# Mutating a minibinder against a muconolactone isomerase domain

The target was a muconolactone isomerase domain-containing protein from Bacillales, and the sequence used may represent just one domain of it. Its binding site spanned a helical surface, neighbouring strands and a charged loop.

Target sequence: MRFLVHVKIDPAASKEEIAELLPAEQTRFAELVEQGLINTFYLSHTRDEHWSLCIADSVDELKTALKSLPLYKFMKIEHTQLIDDTNQA

The binder was a helical miniprotein of 66 residues.

Starting sequence: MTKEERFDSILNHARSRSSGKAALPVVLHNLFIVTFIPDISDEEVEKFMKKAMPLVEEMERRERQQ

Here is the predicted structure of the unmutated complex.
């Protein structure tokens, strides 16, 4: 299943807490990319929002992976299921 | 951790992950991460992007050759 995932960081989030988590966030995000769950990444001009194409077997798998990101507690996350690419059967 | 130490850590992480299919989203995500370095200026982000963009271009080139 393919999802467009939109993330916005809560503007009230503590910058100090975010900064302490950045190394772990980098590592976990890269793991999800290497697993093929996160496939693309687009960043807004203001760098406060981003979009990713994600591939997961279910909505529950997607949500579990996103919750594993260290910055998850500061994220407002929306997802939209996309039409599947039938070439990847 | 100093601002320069954070920049170096981010770039080194991107370089260490630059092999294979996964590298481009990782580098782009690091541009998002830079936004949250305390007291970061737009000028400092631009300096980081100038260091990161050669990695992005090389990764895009490698993808085209596959």
């Amino acid at each position: 299943m393919r999802f467009l995932v939109h993330v916005k960081i809560d503007p009230a989030a503590s910058k100090e807490e975010i900064a302490e988590l950045l190394p772990a966030e980098q590592t976990r995000f890269a793991e999800l990319v290497e697993q093929g769950l996160i496939n693309t990444f687009y960043l807004s001009h203001t760098r406060d929002e981003h979009w990713s194409l994600c591939i997961a077997d279910s909505v529950d798998e997607l949500k579990t992976a996103l919750k594993s990101l260290p910055l998850y507690k500061f994220m407002k996350i929306e997802h939209t299921q996309l039409i599947d690419d039938t070439n990847q059967a | 951790m100093t601002k320069e130490e954070r920049f170096d850590s981010i770039l080194n992480h991107a370089r260490s992950r630059s092999s294979g299919k996964a590298a481009l989203p990782v580098v782009l995500h690091n541009l998002f991460i830079v936004t949250f370095i305390p007291d970061i200026s737009d000028e400092e982000v631009e300096k980081f992007m100038k260091k990161a963009m050669p990695l992005v271009e090389e990764m895009e080139r490698r993808e085209r050759q596959q």

All structures and binding effects described here were computed, and only experiments could confirm them. Each candidate carried one binder mutation and was compared with the template, meaning the best design up to that point.

## 1. p.Pro25Ile

Pro25, in the binder's second helix, rested against target Val33. With isoleucine there, the predicted effect was large and positive. Ile25 kept Val33 and reached target Phe29 and Phe41, while binder Ser18 and Lys21 gained hydrogen bonds to target Glu34 and Asn39, respectively. Some packing elsewhere was lost, but isoleucine probably filled this hydrophobic patch better, and it restored the backbone NH that proline lacks. This candidate became the template.

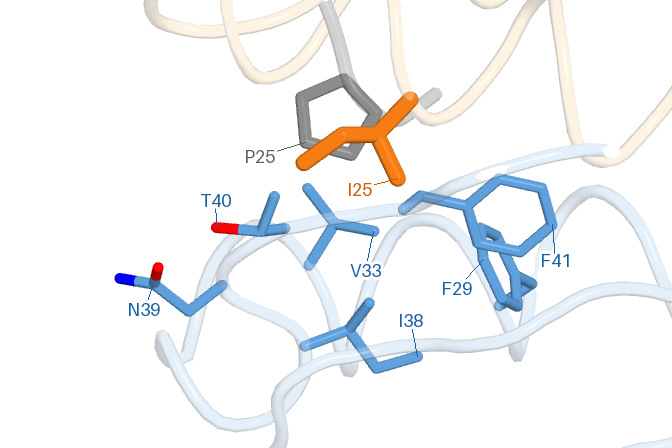
The p.Pro25Ile site, with the old side chain in gray, the new one in orange, and target residues including Phe29, Val33 and Phe41 in blue. Dashes in these pictures mark polar contacts in a single prediction; the text follows the consensus of the predictions, so the two can differ.

## 2. p.Phe32Asp

Aspartate replaced binder Phe32, whose ring projected from the second helix among target Val7, Ile9, Leu43, Asp48, Glu49 and His50. The candidate was expected to be a much weaker binder, and it could not be placed reliably on the target. The mutation likely emptied a hydrophobic pocket while bringing negative charge close to two acidic residues.

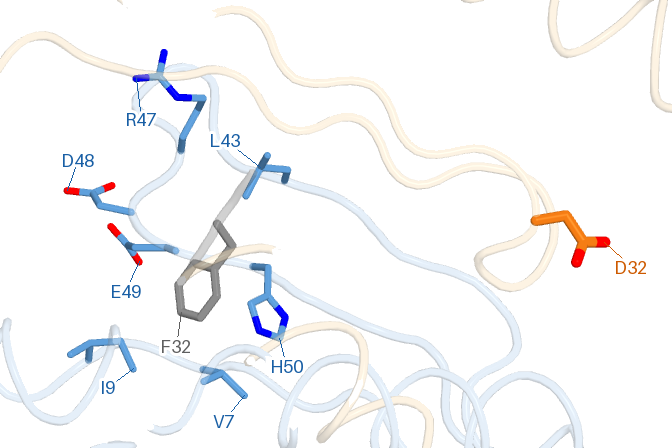
The p.Phe32Asp variant overlaid on the template's pose, near target Val7, Ile9, Leu43 and Asp48.

## 3. p.Phe36Val

A turn further along, binder Phe36 lay against target Ile9 and Asp48. Shortening it to valine had a negative predicted effect. Val36 held on to Ile9 and exchanged Asp48 for target Ile18, and binder Ile37 lost touch with target Ala19. A short, β-branched residue may have covered less surface and suited the helix less well.

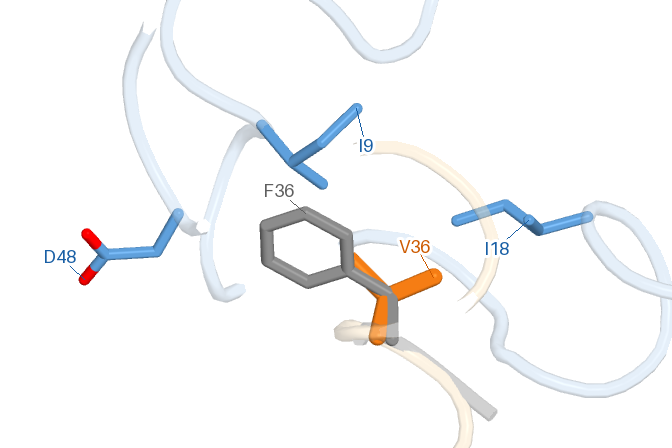
Mutation p.Phe36Val beside target Ile9, Ile18 and Asp48.

## 4. p.Ser9Asn

In the binder's first helix, Ser9 formed a hydrogen bond with target Gln26. The predicted effect of asparagine was neutral, so the template stayed. Asn9 only grazed Gln26, which suggested that the serine's hydrogen bond contributed little.

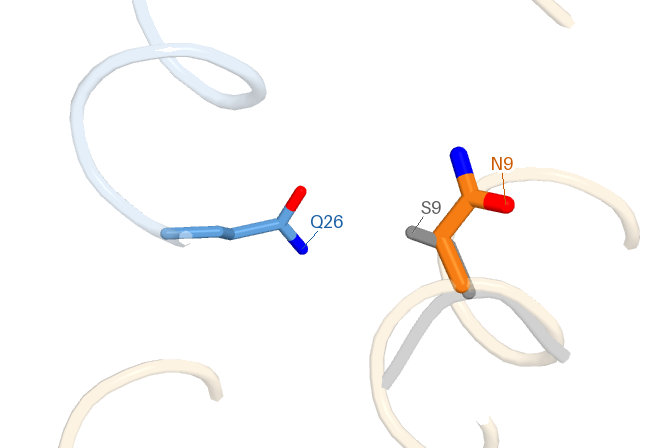
Mutation p.Ser9Asn next to target Gln26.

## 5. p.Val26Lys

Binder Val26, on the second helix, sat against target Ala30 and was changed to lysine. The predicted effect was strongly negative. Lys26 touched target Ala30, Val33 and Glu34 and formed a salt bridge with Glu34, but binder Arg17 lost its own bridge and packing there. The lysine apparently displaced a more valuable interaction than it supplied.

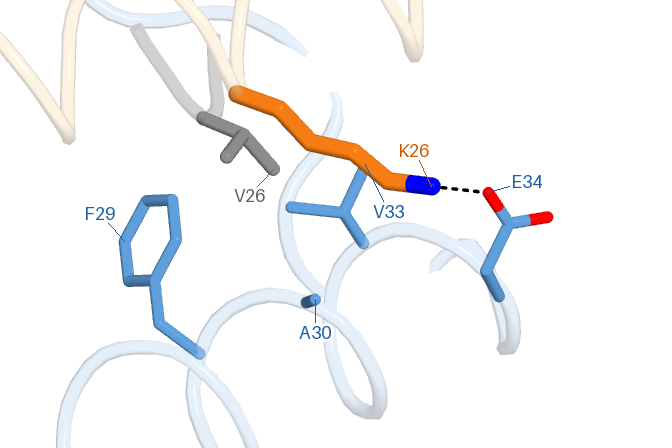
Target Ala30, Val33 and Glu34 around p.Val26Lys.

## 6. p.Val26Leu

Leucine was tried in place of the same valine opposite target Ala30. This candidate was expected to be a far weaker binder. Although Leu26 reached target Phe29 and Val33 as well as Ala30, binder Arg17 lost its packing and binder Ser18 its backbone hydrogen bond to target Glu34. Both longer side chains, charged or not, seemed to crowd the adjacent binder loop.

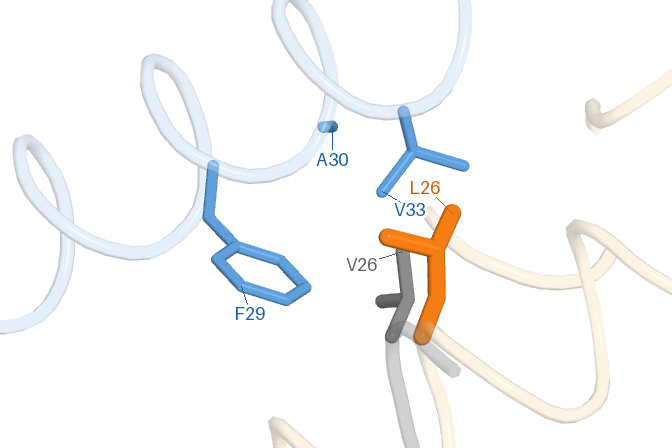
Mutation p.Val26Leu facing target Phe29, Ala30 and Val33.

## 7. p.Phe36Arg

Arginine took the place of binder Phe36, the ring contacting target Ile9 and Asp48. Predicted binding was essentially unchanged, and the mutation was not kept. Arg36 packed against target Ile9 and Ile18 just as valine had, so those contacts did not explain the different outcomes. Perhaps arginine's long aliphatic stem replaced more of the ring's bulk.

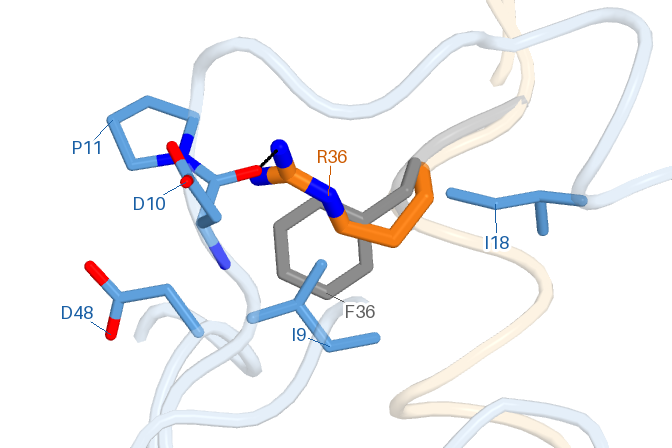
Mutation p.Phe36Arg with target Ile9, Asp10, Ile18 and Asp48.

## 8. p.Arg17Gln

Arg17, in the loop between the binder's first two helices, lay across target Ala30 and Glu34 and made a salt bridge with the latter. Glutamine was expected to give a weaker binder. Gln17 made only glancing contact with target Ala30, Val33 and Glu34, and binder Ser18 lost its backbone hydrogen bond. Losing both charge and reach probably loosened the loop's hold.

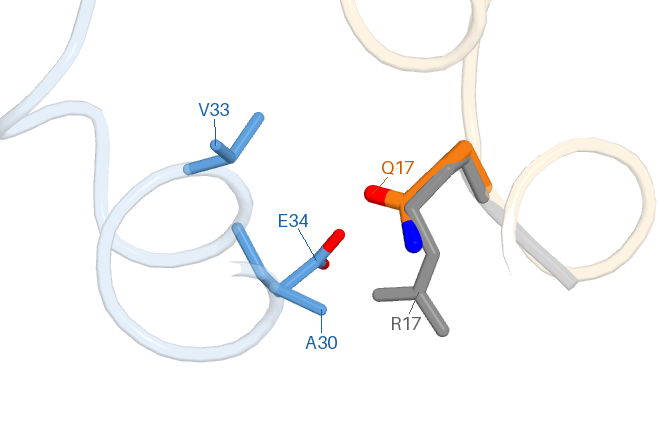
Mutation p.Arg17Gln near target Ala30, Val33 and Glu34.

## 9. p.Arg17Phe

Here phenylalanine replaced the arginine that paired with target Glu34 and covered Ala30. The predicted effect was negative. Phe17 still leaned on Glu34, but the salt bridge disappeared, as did binder Ser18's hydrogen bonding to that residue. Bulk alone seemed a poor substitute for a charged partner to the carboxylate.

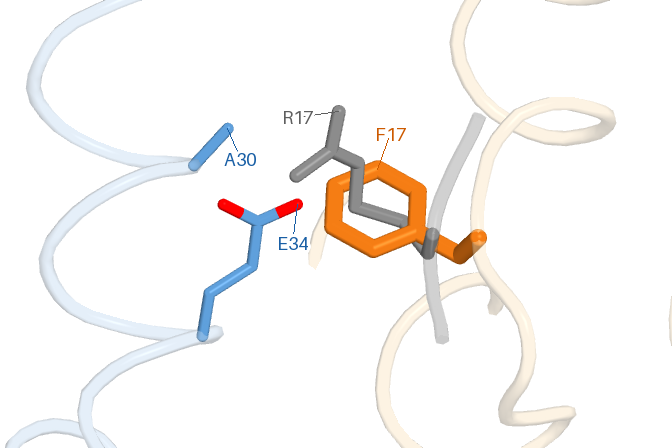
Target Ala30 and Glu34 beside p.Arg17Phe.

## 10. p.Leu28Tyr

Binder Leu28, in the second helix, packed against Phe41 and Leu43 on a target strand. Mutating it to tyrosine had a large negative predicted effect. No dependable bound arrangement emerged, so the new contacts were unknown. The long, rigid ring may have been unable to fit where leucine did.

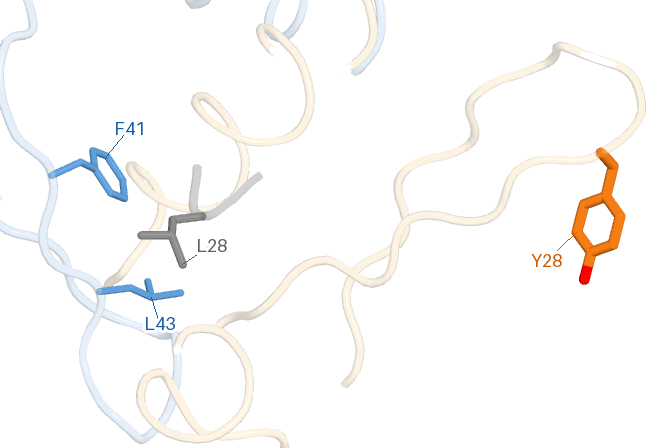
The p.Leu28Tyr variant superimposed on the template's pose, with target Phe41 and Leu43.

## 11. p.Leu31Phe

A turn along the same helix, binder Leu31 only brushed target Leu43 and Arg47. The phenylalanine candidate was expected to be a weaker binder. Phe31 engaged those residues no more closely, and binder Leu28 lost its contact with Leu43, although binder Ile25 gained some packing. The ring may have disturbed a neighbour without adding anything itself.

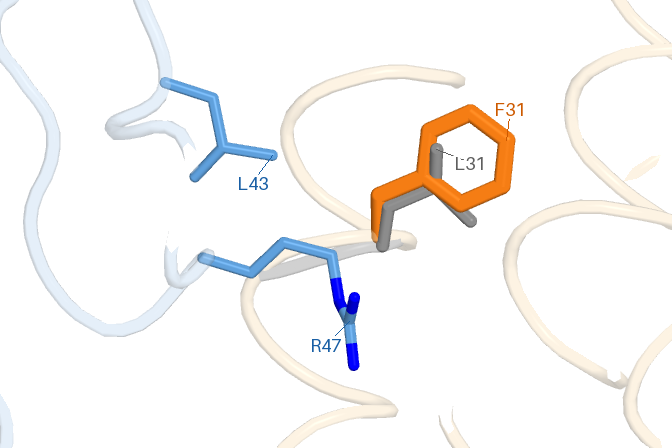
Mutation p.Leu31Phe alongside target Leu43 and Arg47.

## 12. p.Leu28Val

Binder Leu28, the partner of target Phe41 and Leu43, was trimmed to valine. The predicted effect was strongly negative, and the binder's position on the target became uncertain. Valine was probably too short to reach the strand. Together with the tyrosine result, this pointed to a narrow tolerance for size and shape.

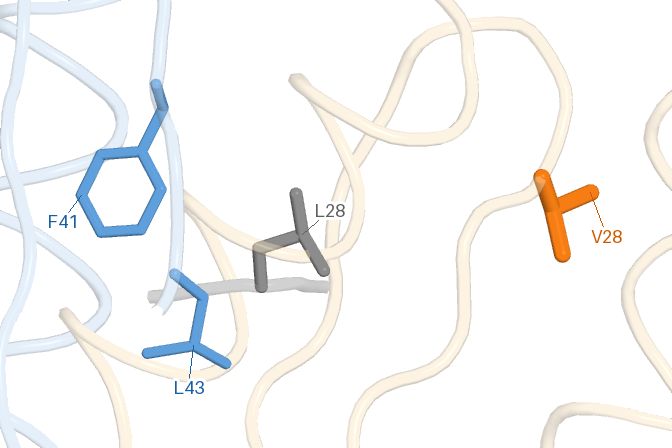
The p.Leu28Val variant placed in the template's pose, beside target Phe41 and Leu43.

## 13. p.His29Ile

His29, midway along the binder's second helix, hydrogen-bonded to target Glu25 and packed against Glu25, Phe29 and Phe41. With isoleucine, a much weaker binder was expected. Ile29 retained both phenylalanines and added target His50, but lost Glu25 altogether. The likely cost was leaving that carboxylate without its polar partner.

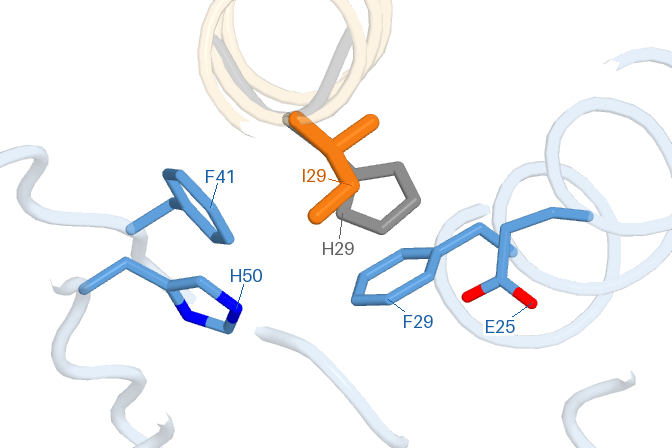
Mutation p.His29Ile among target Glu25, Phe29, Phe41 and His50.

## 14. p.Leu31Trp

Tryptophan replaced binder Leu31, which scarcely reached target Leu43 and Arg47. The predicted effect was roughly neutral, and leucine stayed. Trp31 packed against both residues and made a backbone hydrogen bond to Arg47. Among other shifts, binder Leu28 lost target Leu43 and binder Phe32 lost target Val7, so gains and losses may have cancelled.

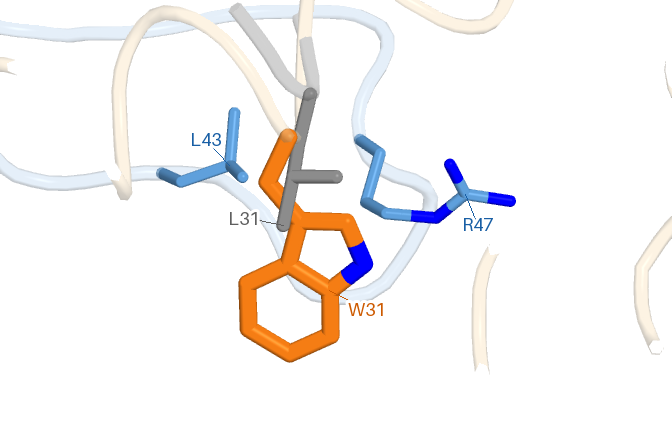
Target Leu43 and Arg47 next to p.Leu31Trp.

## 15. p.Arg17Lys

Binder Arg17, resting on target Ala30 and salt-bridged to Glu34, was exchanged for lysine. The predicted effect was large and negative. Lys17 kept the charge yet hardly met either residue, suggesting that the site favored arginine's reach and flat guanidinium group. The contacts did not make clear why lysine fared so much worse than the template when the uncharged replacements cost less.

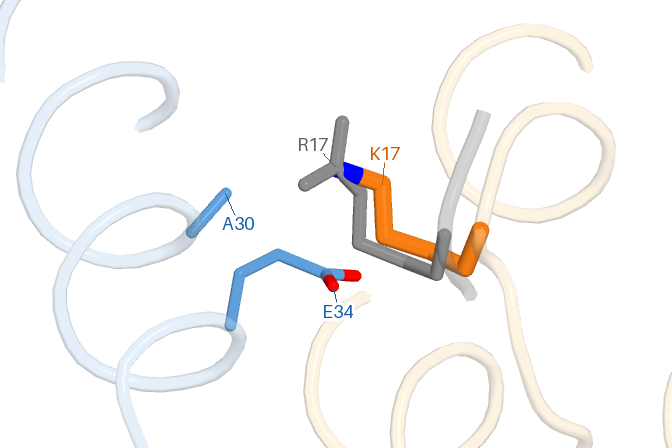
Mutation p.Arg17Lys opposite target Ala30 and Glu34.

## 16. p.Leu31Glu

Glutamate was introduced at binder Leu31, on the fringe of target Leu43 and Arg47. This candidate was expected to be a far weaker binder, and it yielded no trustworthy docked structure. Leucine's sparse contacts did not account for that. Possibly a charge beside the hydrophobic patch was costly to desolvate, even with Arg47 nearby.

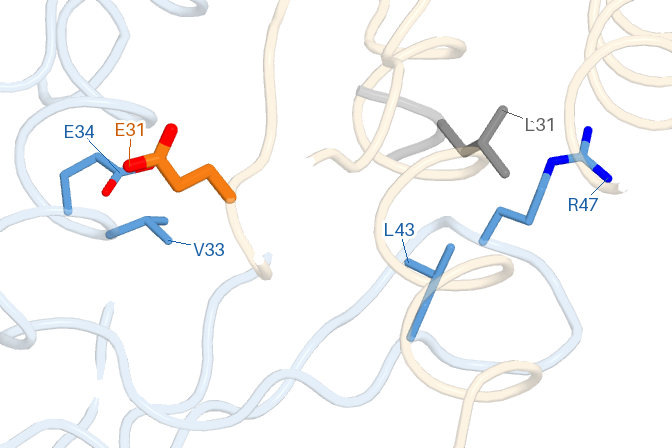
The p.Leu31Glu variant overlaid on the template's pose, with target residues including Leu43 and Arg47.

## 17. p.His29Leu

Leucine replaced binder His29, which bonded to target Glu25 beside the rings of Phe29 and Phe41. A strongly negative effect was predicted. Leu29 touched all three, plus target Gln26, but could not form the hydrogen bond, and binder Ser18, Leu28 and Phe32 each lost some contact. As with isoleucine, aliphatic packing seemed unable to stand in for a polar ring.

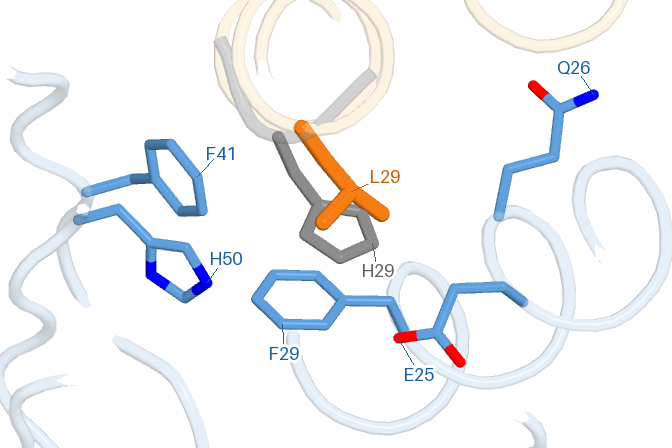
Mutation p.His29Leu with target Glu25, Gln26, Phe29 and Phe41.

## 18. p.His29Tyr

The same histidine, with its hydrogen bond to target Glu25 and its contacts with Phe29 and Phe41, was changed to tyrosine. The candidate was expected to be a stronger binder. Tyr29 preserved all of these interactions and also reached target His50. Its larger ring probably filled the aromatic pocket more fully while the hydroxyl satisfied the carboxylate. The mutation was kept.

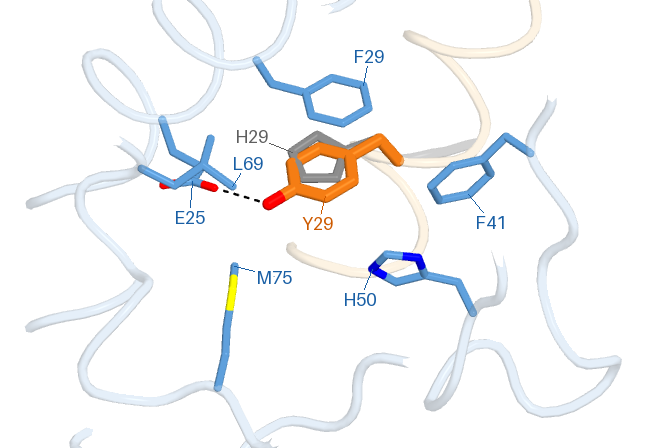
Mutation p.His29Tyr surrounded by target Glu25, Phe29, Phe41 and His50.

## The final design and what the predictions favored

The best design was candidate 18, which combined p.Pro25Ile and p.His29Tyr. It was expected to be a much stronger binder than the starting design, and its interface was modelled with confidence.

Final sequence: MTKEERFDSILNHARSRSSGKAALIVVLYNLFIVTFIPDISDEEVEKFMKKAMPLVEEMERRERQQ

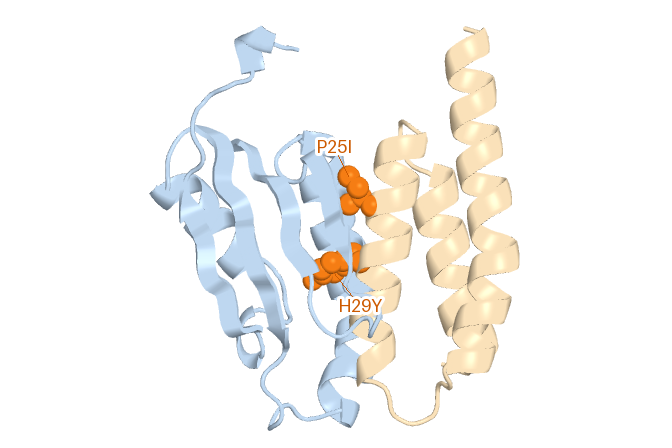
The whole final complex, with the target in pale blue, the binder in pale orange, and the side chains from p.Pro25Ile and p.His29Tyr as orange spheres.

The predictions favored a largely hydrophobic face on the binder's second helix: isoleucine at 25 against target Phe29 and Phe41, leucine at 28 against Phe41 and Leu43, and phenylalanine at 32 in the pocket by Val7 and Ile9. Binder position 29 did best with an aromatic ring able to hydrogen-bond to target Glu25. Beside this core, target Glu34 was best served by arginine at binder position 17, with a compact valine at 26 apparently leaving it room.

The binder's edges were more permissive. Position 9 accepted asparagine, 36 accepted arginine but not valine, and 31 accepted tryptophan but not phenylalanine. The predictions argued against acidic residues at 31 or 32, aliphatic residues at 29, longer side chains at 26, resizing Leu28, and replacing Arg17, even with lysine.